Q: The target is large ribosomal subunit protein eL18 from Methanosphaerula palustris.

Target sequence: MTGRVKKTNPRLTSLITTLKDASRTGEVKIWRDIANRLEASTSAHAEVNISKINRYAAEGETILVPGKVLGSGMLNQSVRVAALNFSESAVSKIAKAQGTCMTIEELLANNPKGSRVRILR

Starting binder: DEMEEMREYIETFLYLFKKAGLSPIVTAAGMVYAEEFETFLKKGPSEARLKQSVSNLRELFENNREEFEAAEKKANQ

Modelled complex:
């Protein structure tokens, strides 16, 4: 059977709904922007390497990738990164730099106002 | 044992979710880790992923302590 089940992914559907509700209730535009990006086709989801995170990371910011973080490149600073998914090497490199990997769901739960969040694509 | 610590967080989360209910945002976050835990049981976790997941669950409980405490009181009536 063909396994082309993009918009029926229960996690993604729940996340999109939760982001839209949080955006409306809290009047936080960033969550609606992320929900819209994730609602687009899977091919439009971000794929961001460690090297790009290292290049654009700023002190005190949480980087939000609306998609997957890949492990290519070097990381020489502590970062906080939220994404849909991380490769094994990305998790390892961020941990070695004493950073944090989290899900977008967790970021929303812990930072509902979206303070100091930077979207990276 | 980090797998046992994760199991305790997940079982507590699921118990409170089922008995008392949790906000949609906290529910969404916790369910991701519940699904990840099932994957860890089937395929084994990497050390890095397990440590990160335990740390993230601890943070989820700490940052939403009032909600979890209210749910616990409701569940224990």
């Amino acid at each position: 059977m063909t396994g082309r089940v993009k918009k029926t992914n229960p996690r993604l559907t729940s996340l999109i709904t939760t982001l839209k509700d949080a955006s409306r209730t809290g009047e936080v535009k960033i969550w609606r922007d992320i929900a819209n990006r994730l609602e687009a086709s899977t091919s439009a989801h971000a794929e961001v390497n460690i090297s790009k995170i290292n290049r654009y990371a700023a002190e005190g910011e949480t980087i939000l990738v609306p998609g997957k973080v890949l492990g290519s490149g070097m990381l020489n600073q502590s970062v906080r990164v939220a994404a849909l998914n991380f490769s094994e090497s990305a998790v390892s490199k961020i941990a070695k730099a004493q950073g944090t990997c989290m899900t977008i769901e967790e970021l929303l739960a812990n930072n509902p106002k979206g303070s100091r969040v930077r979207i990276l694509r | 044992d980090e797998m046992e610590e994760m199991r305790e967080y997940i079982e507590t989360f699921l118990y409170l979710f089922k008995k008392a209910g949790l906000s949609p945002i906290v529910t969404a976050a916790g369910m991701v880790y519940a699904e990840e835990f099932e994957t860890f049981l089937k395929k084994g976790p990497s050390e890095a992923r397990l440590k990160q997941s335990v740390s993230n669950l601890r943070e989820l409980f700490e940052n939403n302590r009032e909600e979890f405490e209210a749910a616990e009181k409701k569940a224990n009536q």

A: All structures and binding effects here are model predictions, and experiments might show something different.

Q: What happens with the binder changes A48Q/R49F/E59Y?

A: All lie in helix 3. A48 grazes target V91 and S92. R49 hydrogen-bonds to the target's F86 backbone, lies against E88 and V91, and forms a salt bridge with E88. E59 pairs with target R80, near E106. The step is strongly disfavored by the calculation, and the starting design remains the incumbent. No reliable binding pose emerges. Losing the salt bridges may matter, but the changes cannot be judged separately.

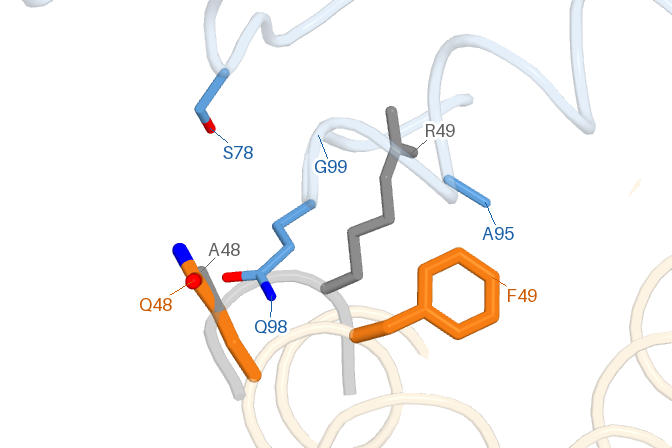
R49F and A48Q, with old side chains in gray, new ones in orange, and target S78, A95, Q98 and G99 in blue. Throughout, dashed lines are the polar contacts of just the one model drawn; the description keeps to bonds found in a majority of the models.

Q: How does I25L/A29K/N56H fare?

A: In helix 2, I25 rests on target T18, L108 and A109, and A29 on target E105. In helix 3, N56 hydrogen-bonds to target E106 and the C101 backbone. The modelled interface deteriorates sharply, leaving the binder's placement uncertain. Crowding or broken hydrogen bonds could be responsible, though no single change is isolated.

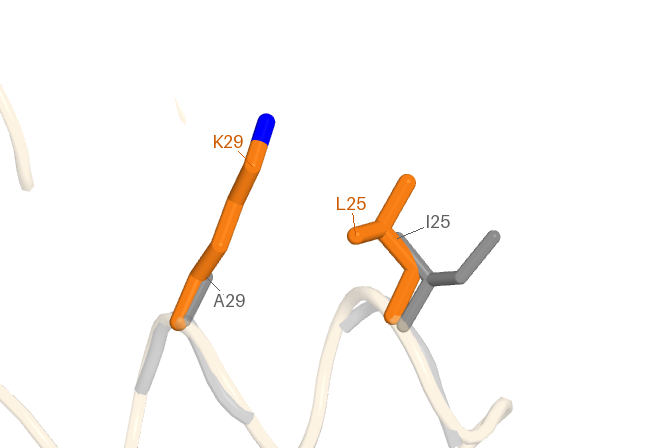
I25L and A29K, with no target residue close enough to draw.

Q: What about V32A alone?

A: V32, in helix 2, sits against target R11 and E105. Shortening it is predicted to be severely damaging. The binder has no dependable pose, suggesting that valine's branched side chain supplies packing that alanine cannot.

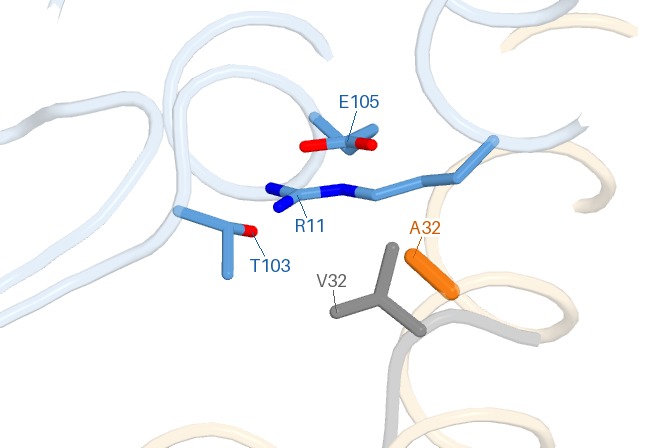
V32A beside target R11, T103 and E105.

Q: What does Q52F do?

A: Q52, in helix 3, touches target T100 and C101 and hydrogen-bonds to the C101 backbone. The modelled interface improves, and this design becomes the incumbent. F52 spreads across target V91, I94, A95, G99, T100 and C101. Covering this largely nonpolar patch between helix and strand probably more than repays the lost hydrogen bond.

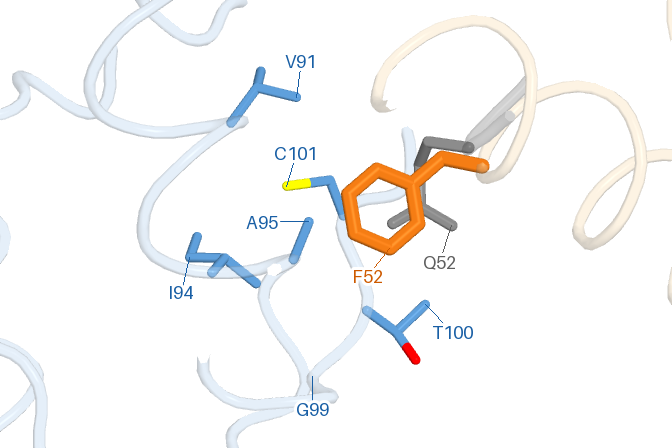
Q52F among target V91, I94, A95, G99, T100 and C101.

Q: And Y33R/F52I/E59Q on that background?

A: Y33, in helix 2, leans on target E106 and hydrogen-bonds to it. F52 covers the nonpolar patch, while E59 pairs with target R80 and touches N110. The calculation heavily disfavors the combination, so it is dropped. No trustworthy pose remains. Removing the aromatic rings may cost packing, but this step cannot apportion the loss.

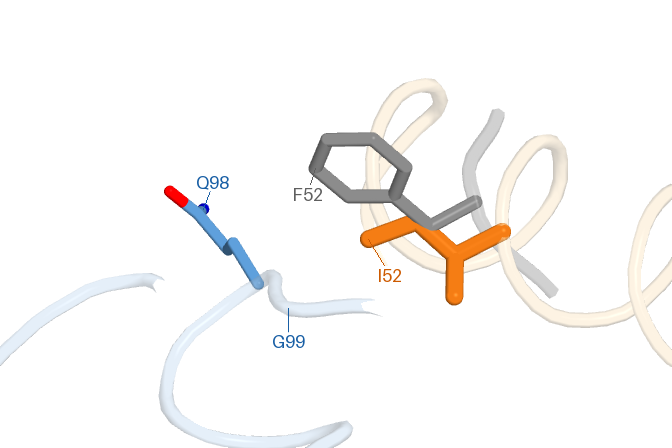
F52I with target Q98 and G99.

Q: What comes of E2L?

A: E2, in helix 1, has no lasting contact with the target. The change is predicted to be damaging. Leucine makes no steady contact either, while packing is lost between binder Y33 and target E106, and between binder F52 and target I94. The contacts do not explain how the effect travels there.

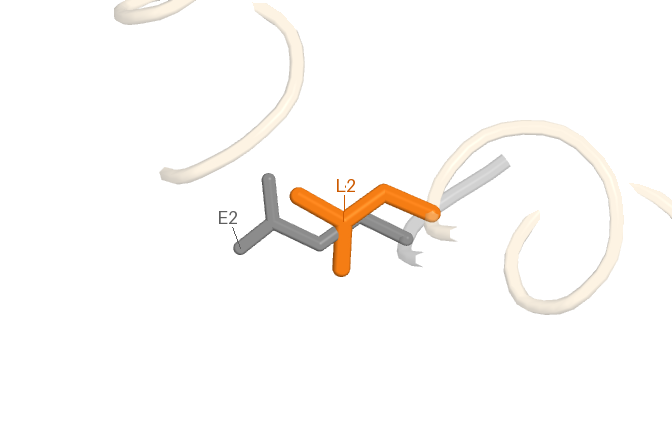
E2L, with no target residue within drawing range.

Q: How about V32W?

A: The incumbent's valine still meets target R11 and E105. With tryptophan, the modelled interface deteriorates. W32 touches target R11 and T103, and binder A28 picks up target E105. However, binder Y33 loses its packing against target E106, and binder S46 its hydrogen bond to target E88. Together with V32A, this suggests a site suited to a medium-sized side chain.

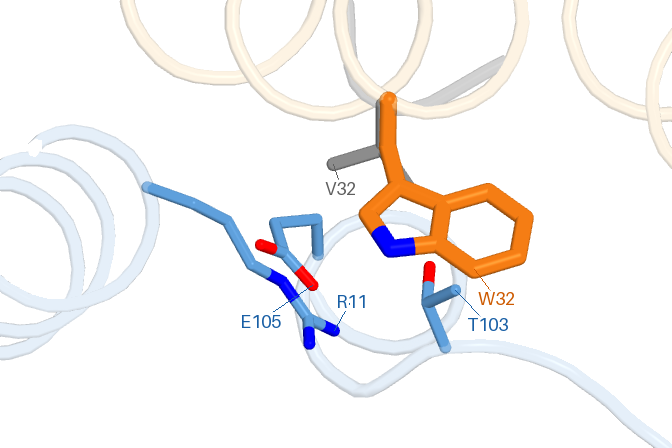
V32W beside target R11, T103 and E105.

Q: What is the effect of R49Q?

A: R49 engages the target's F86 backbone, E88 and V91. Replacing it is strongly disfavored by the calculation. Q49 only brushes target V91, and binder S46 loses its bond to target E88. Glutamine is polar but shorter and uncharged, so arginine's reach and charge are probably what is missed.

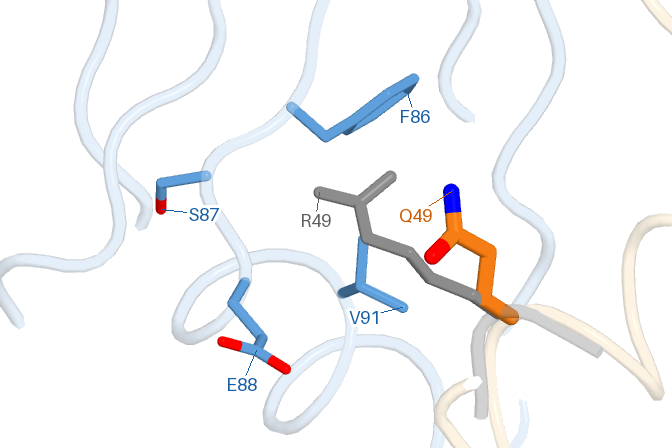
R49Q with target F86, S87, E88 and V91.

Q: Where does F17K/I25A/E35Q lead?

A: F17 in helix 1 and E35 in helix 2 have no steady target partners, while I25 touches target T18, L108 and A109. The step is predicted to be tolerated, with no clear gain, so the incumbent stays. A25 keeps target L108 and A109 but gives up T18. Binder A28, A29 and V32 gain contact with target E105, E106 and T103, respectively. That may be offset by binder Y33 losing packing against target E106 and binder S46 losing its bond to target E88.

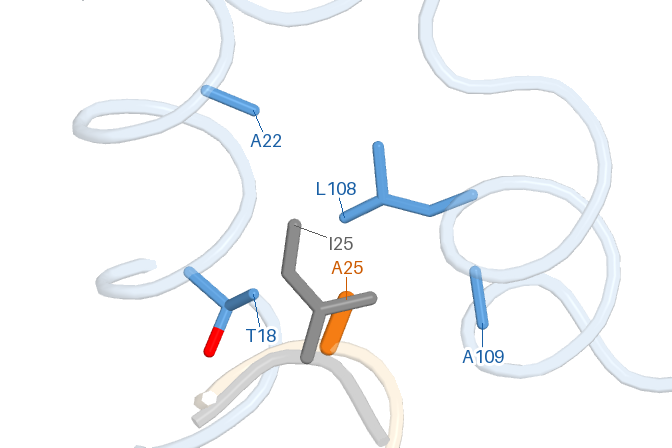
I25A near target T18, A22, L108 and A109.

Q: And L14K/K18E/I25A?

A: L14 and K18, in helix 1, do not steadily touch the target, and I25 again starts on target T18, L108 and A109. This combination is favored by the calculation, and all three changes enter the incumbent. A25 retains target L108 and A109, and binder A28 and A29 gain target E105 and E106, although binder S46 loses its bond to target E88. Alanine may let helix 2 settle closer, but the previous step also includes I25A, so it cannot take sole credit.

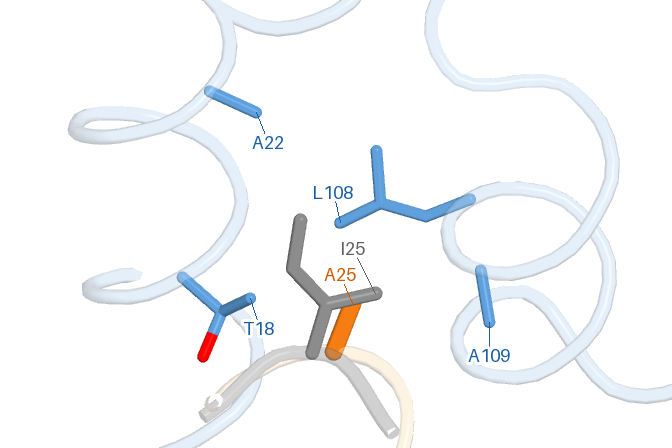
I25A with target T18, A22, L108 and A109.

Q: What does M6F bring?

A: M6, in helix 1, lacks a regular target partner. The modelled interface is about as good as before, and the change is not kept. F6 also makes no steady contact. Binder S46 regains its bond to target E88 and binder N56 touches target M102, without evident benefit.

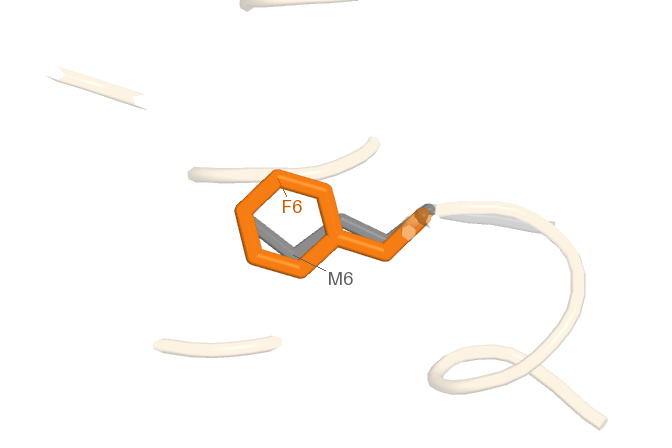
M6F, with no target residue near enough to show.

Q: How does E8R turn out?

A: E8 is another helix 1 residue without steady target contact. The change is predicted to be advantageous and joins the incumbent. R8 gains no partner, so the contacts leave the result unexplained. A less negative binder might suit the acidic residues at this target site, but that is conjecture.

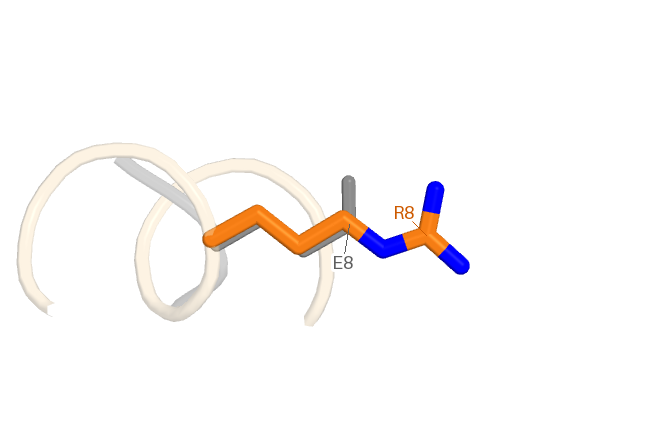
E8R, with no target residue close enough to appear.

Q: What about R49A?

A: R49 still holds the target's F86 backbone, E88 and V91. The calculation disfavors alanine here. A49 barely reaches target V91, and although binder F52 gains contact with target M1, that apparently cannot replace the salt bridge and backbone hydrogen bond.

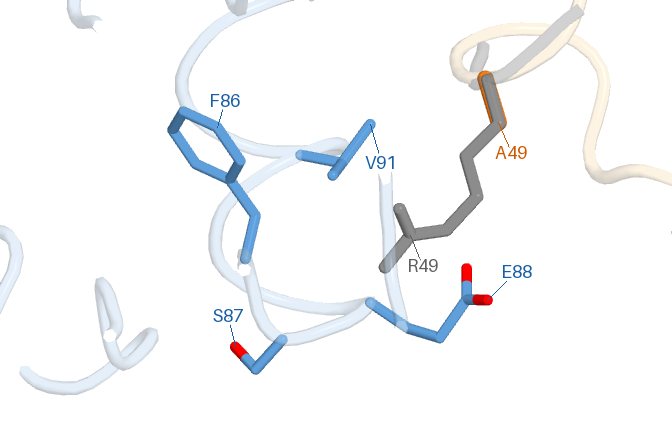
R49A beside target F86, S87, E88 and V91.

Q: How does R49Q behave in this incumbent?

A: It removes the same arginine contacts with target F86, E88 and V91. The modelled interface deteriorates, though less steeply than with the earlier R49Q. Glutamine again just skims target V91, while binder N56 adds contact with target M102. Polarity alone seems insufficient in either background.

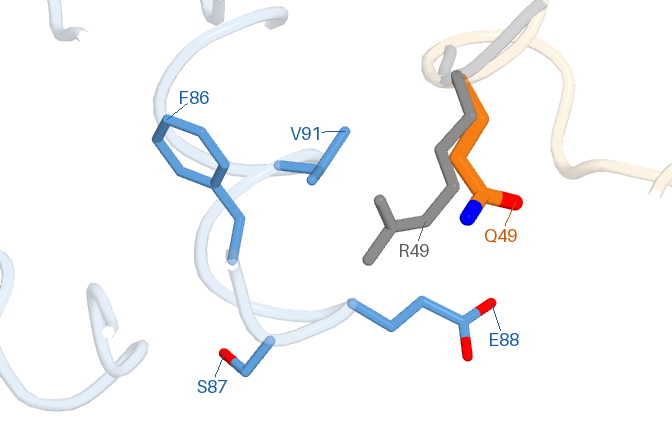
R49Q near target F86, S87, E88 and V91.

Q: What happens with F52I by itself?

A: F52 spans target V91, I94, A95 and G99 through C101. Isoleucine is predicted to be highly damaging, and the binder can no longer be placed with confidence. Both residues are hydrophobic, so the ring's reach and broad, flat face probably make the difference.

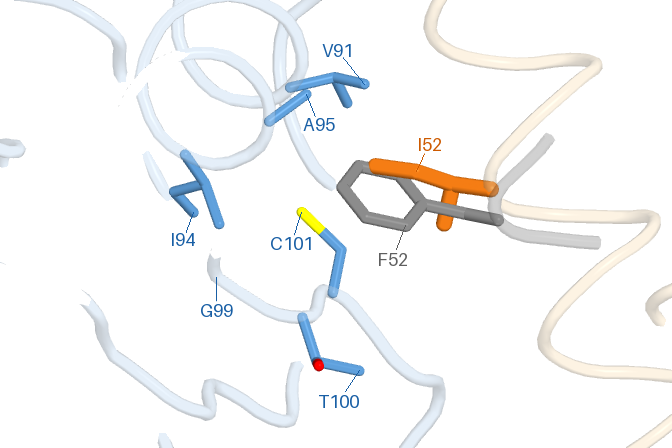
F52I among target V91, I94, A95, G99, T100 and C101.

Q: And S46H?

A: S46, in the loop before helix 3, now only grazes target E88. The change is disfavored by the calculation. H46 lies against target E88 and hydrogen-bonds to it, but binder R49 loses its packing and salt bridge there, and binder A29 loses target E106. Histidine seems to compete with arginine for the same partner, displacing a more valuable interaction.

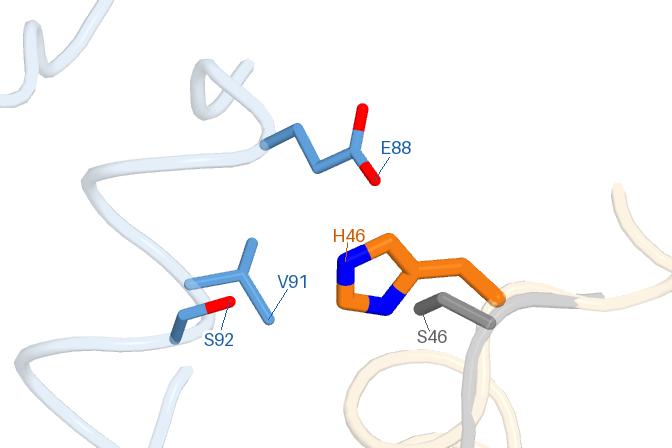
S46H with target E88, V91 and S92.

Q: What follows from F52T?

A: The ring being replaced covers the target patch around V91, I94 and A95 and reaches C101. The modelled interface deteriorates greatly. T52 touches only target C101, and binder R49 slips off target V91, although binder S46 regains its bond to target E88. Threonine is probably too small to cover the patch.

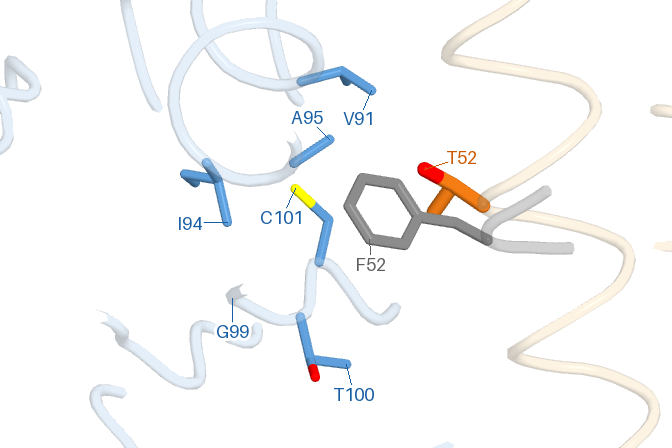
F52T among target V91, I94, A95, G99, T100 and C101.

Q: How does R49Q/F52I/E69A compare?

A: R49 engages target F86, E88 and V91, F52 fills the adjoining patch, and E69, farther along helix 3, has no steady partner. The step is predicted to be very damaging. Q49 scarcely meets target V91, I52 touches only target A95 and C101, and binder V32 loses target R11. R49Q and F52I are each disfavored alone, so they likely account for the result.

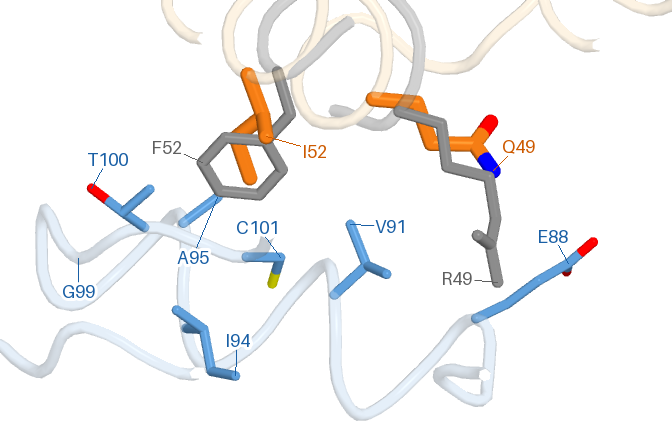
F52I and R49Q with target E88, V91, I94, A95, G99, T100 and C101.

Q: What does N64H do?

A: N64, in helix 3, hydrogen-bonds to target N110. Histidine is predicted to be tolerated, leaving the incumbent in place. H64 keeps that bond and adds packing and a backbone hydrogen bond with target A109. Binder S46 and N63 gain bonds to target E88 and N110, respectively, while binder A25 loses target L108. The gains and loss may cancel, since exposed hydrogen bonds compete with water and often add little.

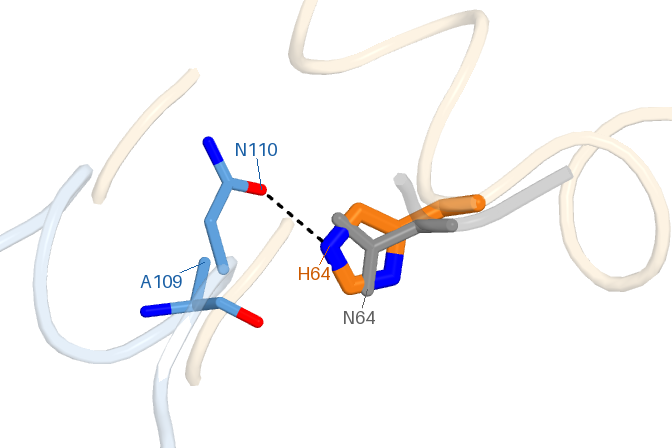
N64H beside target A109 and N110.

Q: Which design comes out best overall?

A: The one carrying E8R/L14K/K18E/I25A/Q52F. The calculation strongly favors it over the start, and its interface is predicted with confidence.

Final binder: DEMEEMRRYIETFKYLFEKAGLSPAVTAAGMVYAEEFETFLKKGPSEARLKFSVSNLRELFENNREEFEAAEKKANQ

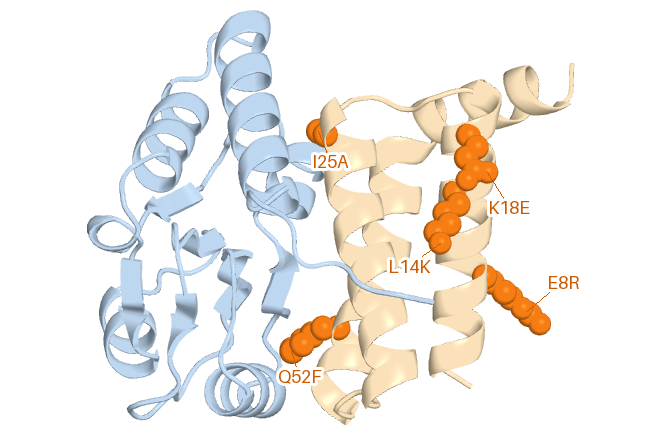
The final complex, with the target in pale blue, the binder in pale orange, and side chains that differ from the start as orange spheres.

Q: What does this target want from a binder?

A: The predictions favor an interface carried by binder helices 2 and 3. In helix 3, they favor phenylalanine at 52, covering the patch around target V91, I94 and A95, and arginine at 49, reaching target E88 and the F86 backbone. In helix 2, they prefer valine at 32 to alanine or tryptophan. Small alanines at 25, 28 and 29 fit against the target helix bearing E105 through A109, while binder Y33 and N56 hydrogen-bond to target E106, though no step isolates these residues. At binder position 64, either asparagine or histidine can bond to target N110.

The predictions argue against shrinking binder residue 52, putting an uncharged residue at 49, or giving that arginine a rival at 46. Helix 1 also counts despite lacking steady contacts at the positions changed: arginine is favored at 8 and leucine disfavored at 2, for reasons the modelled contacts leave open.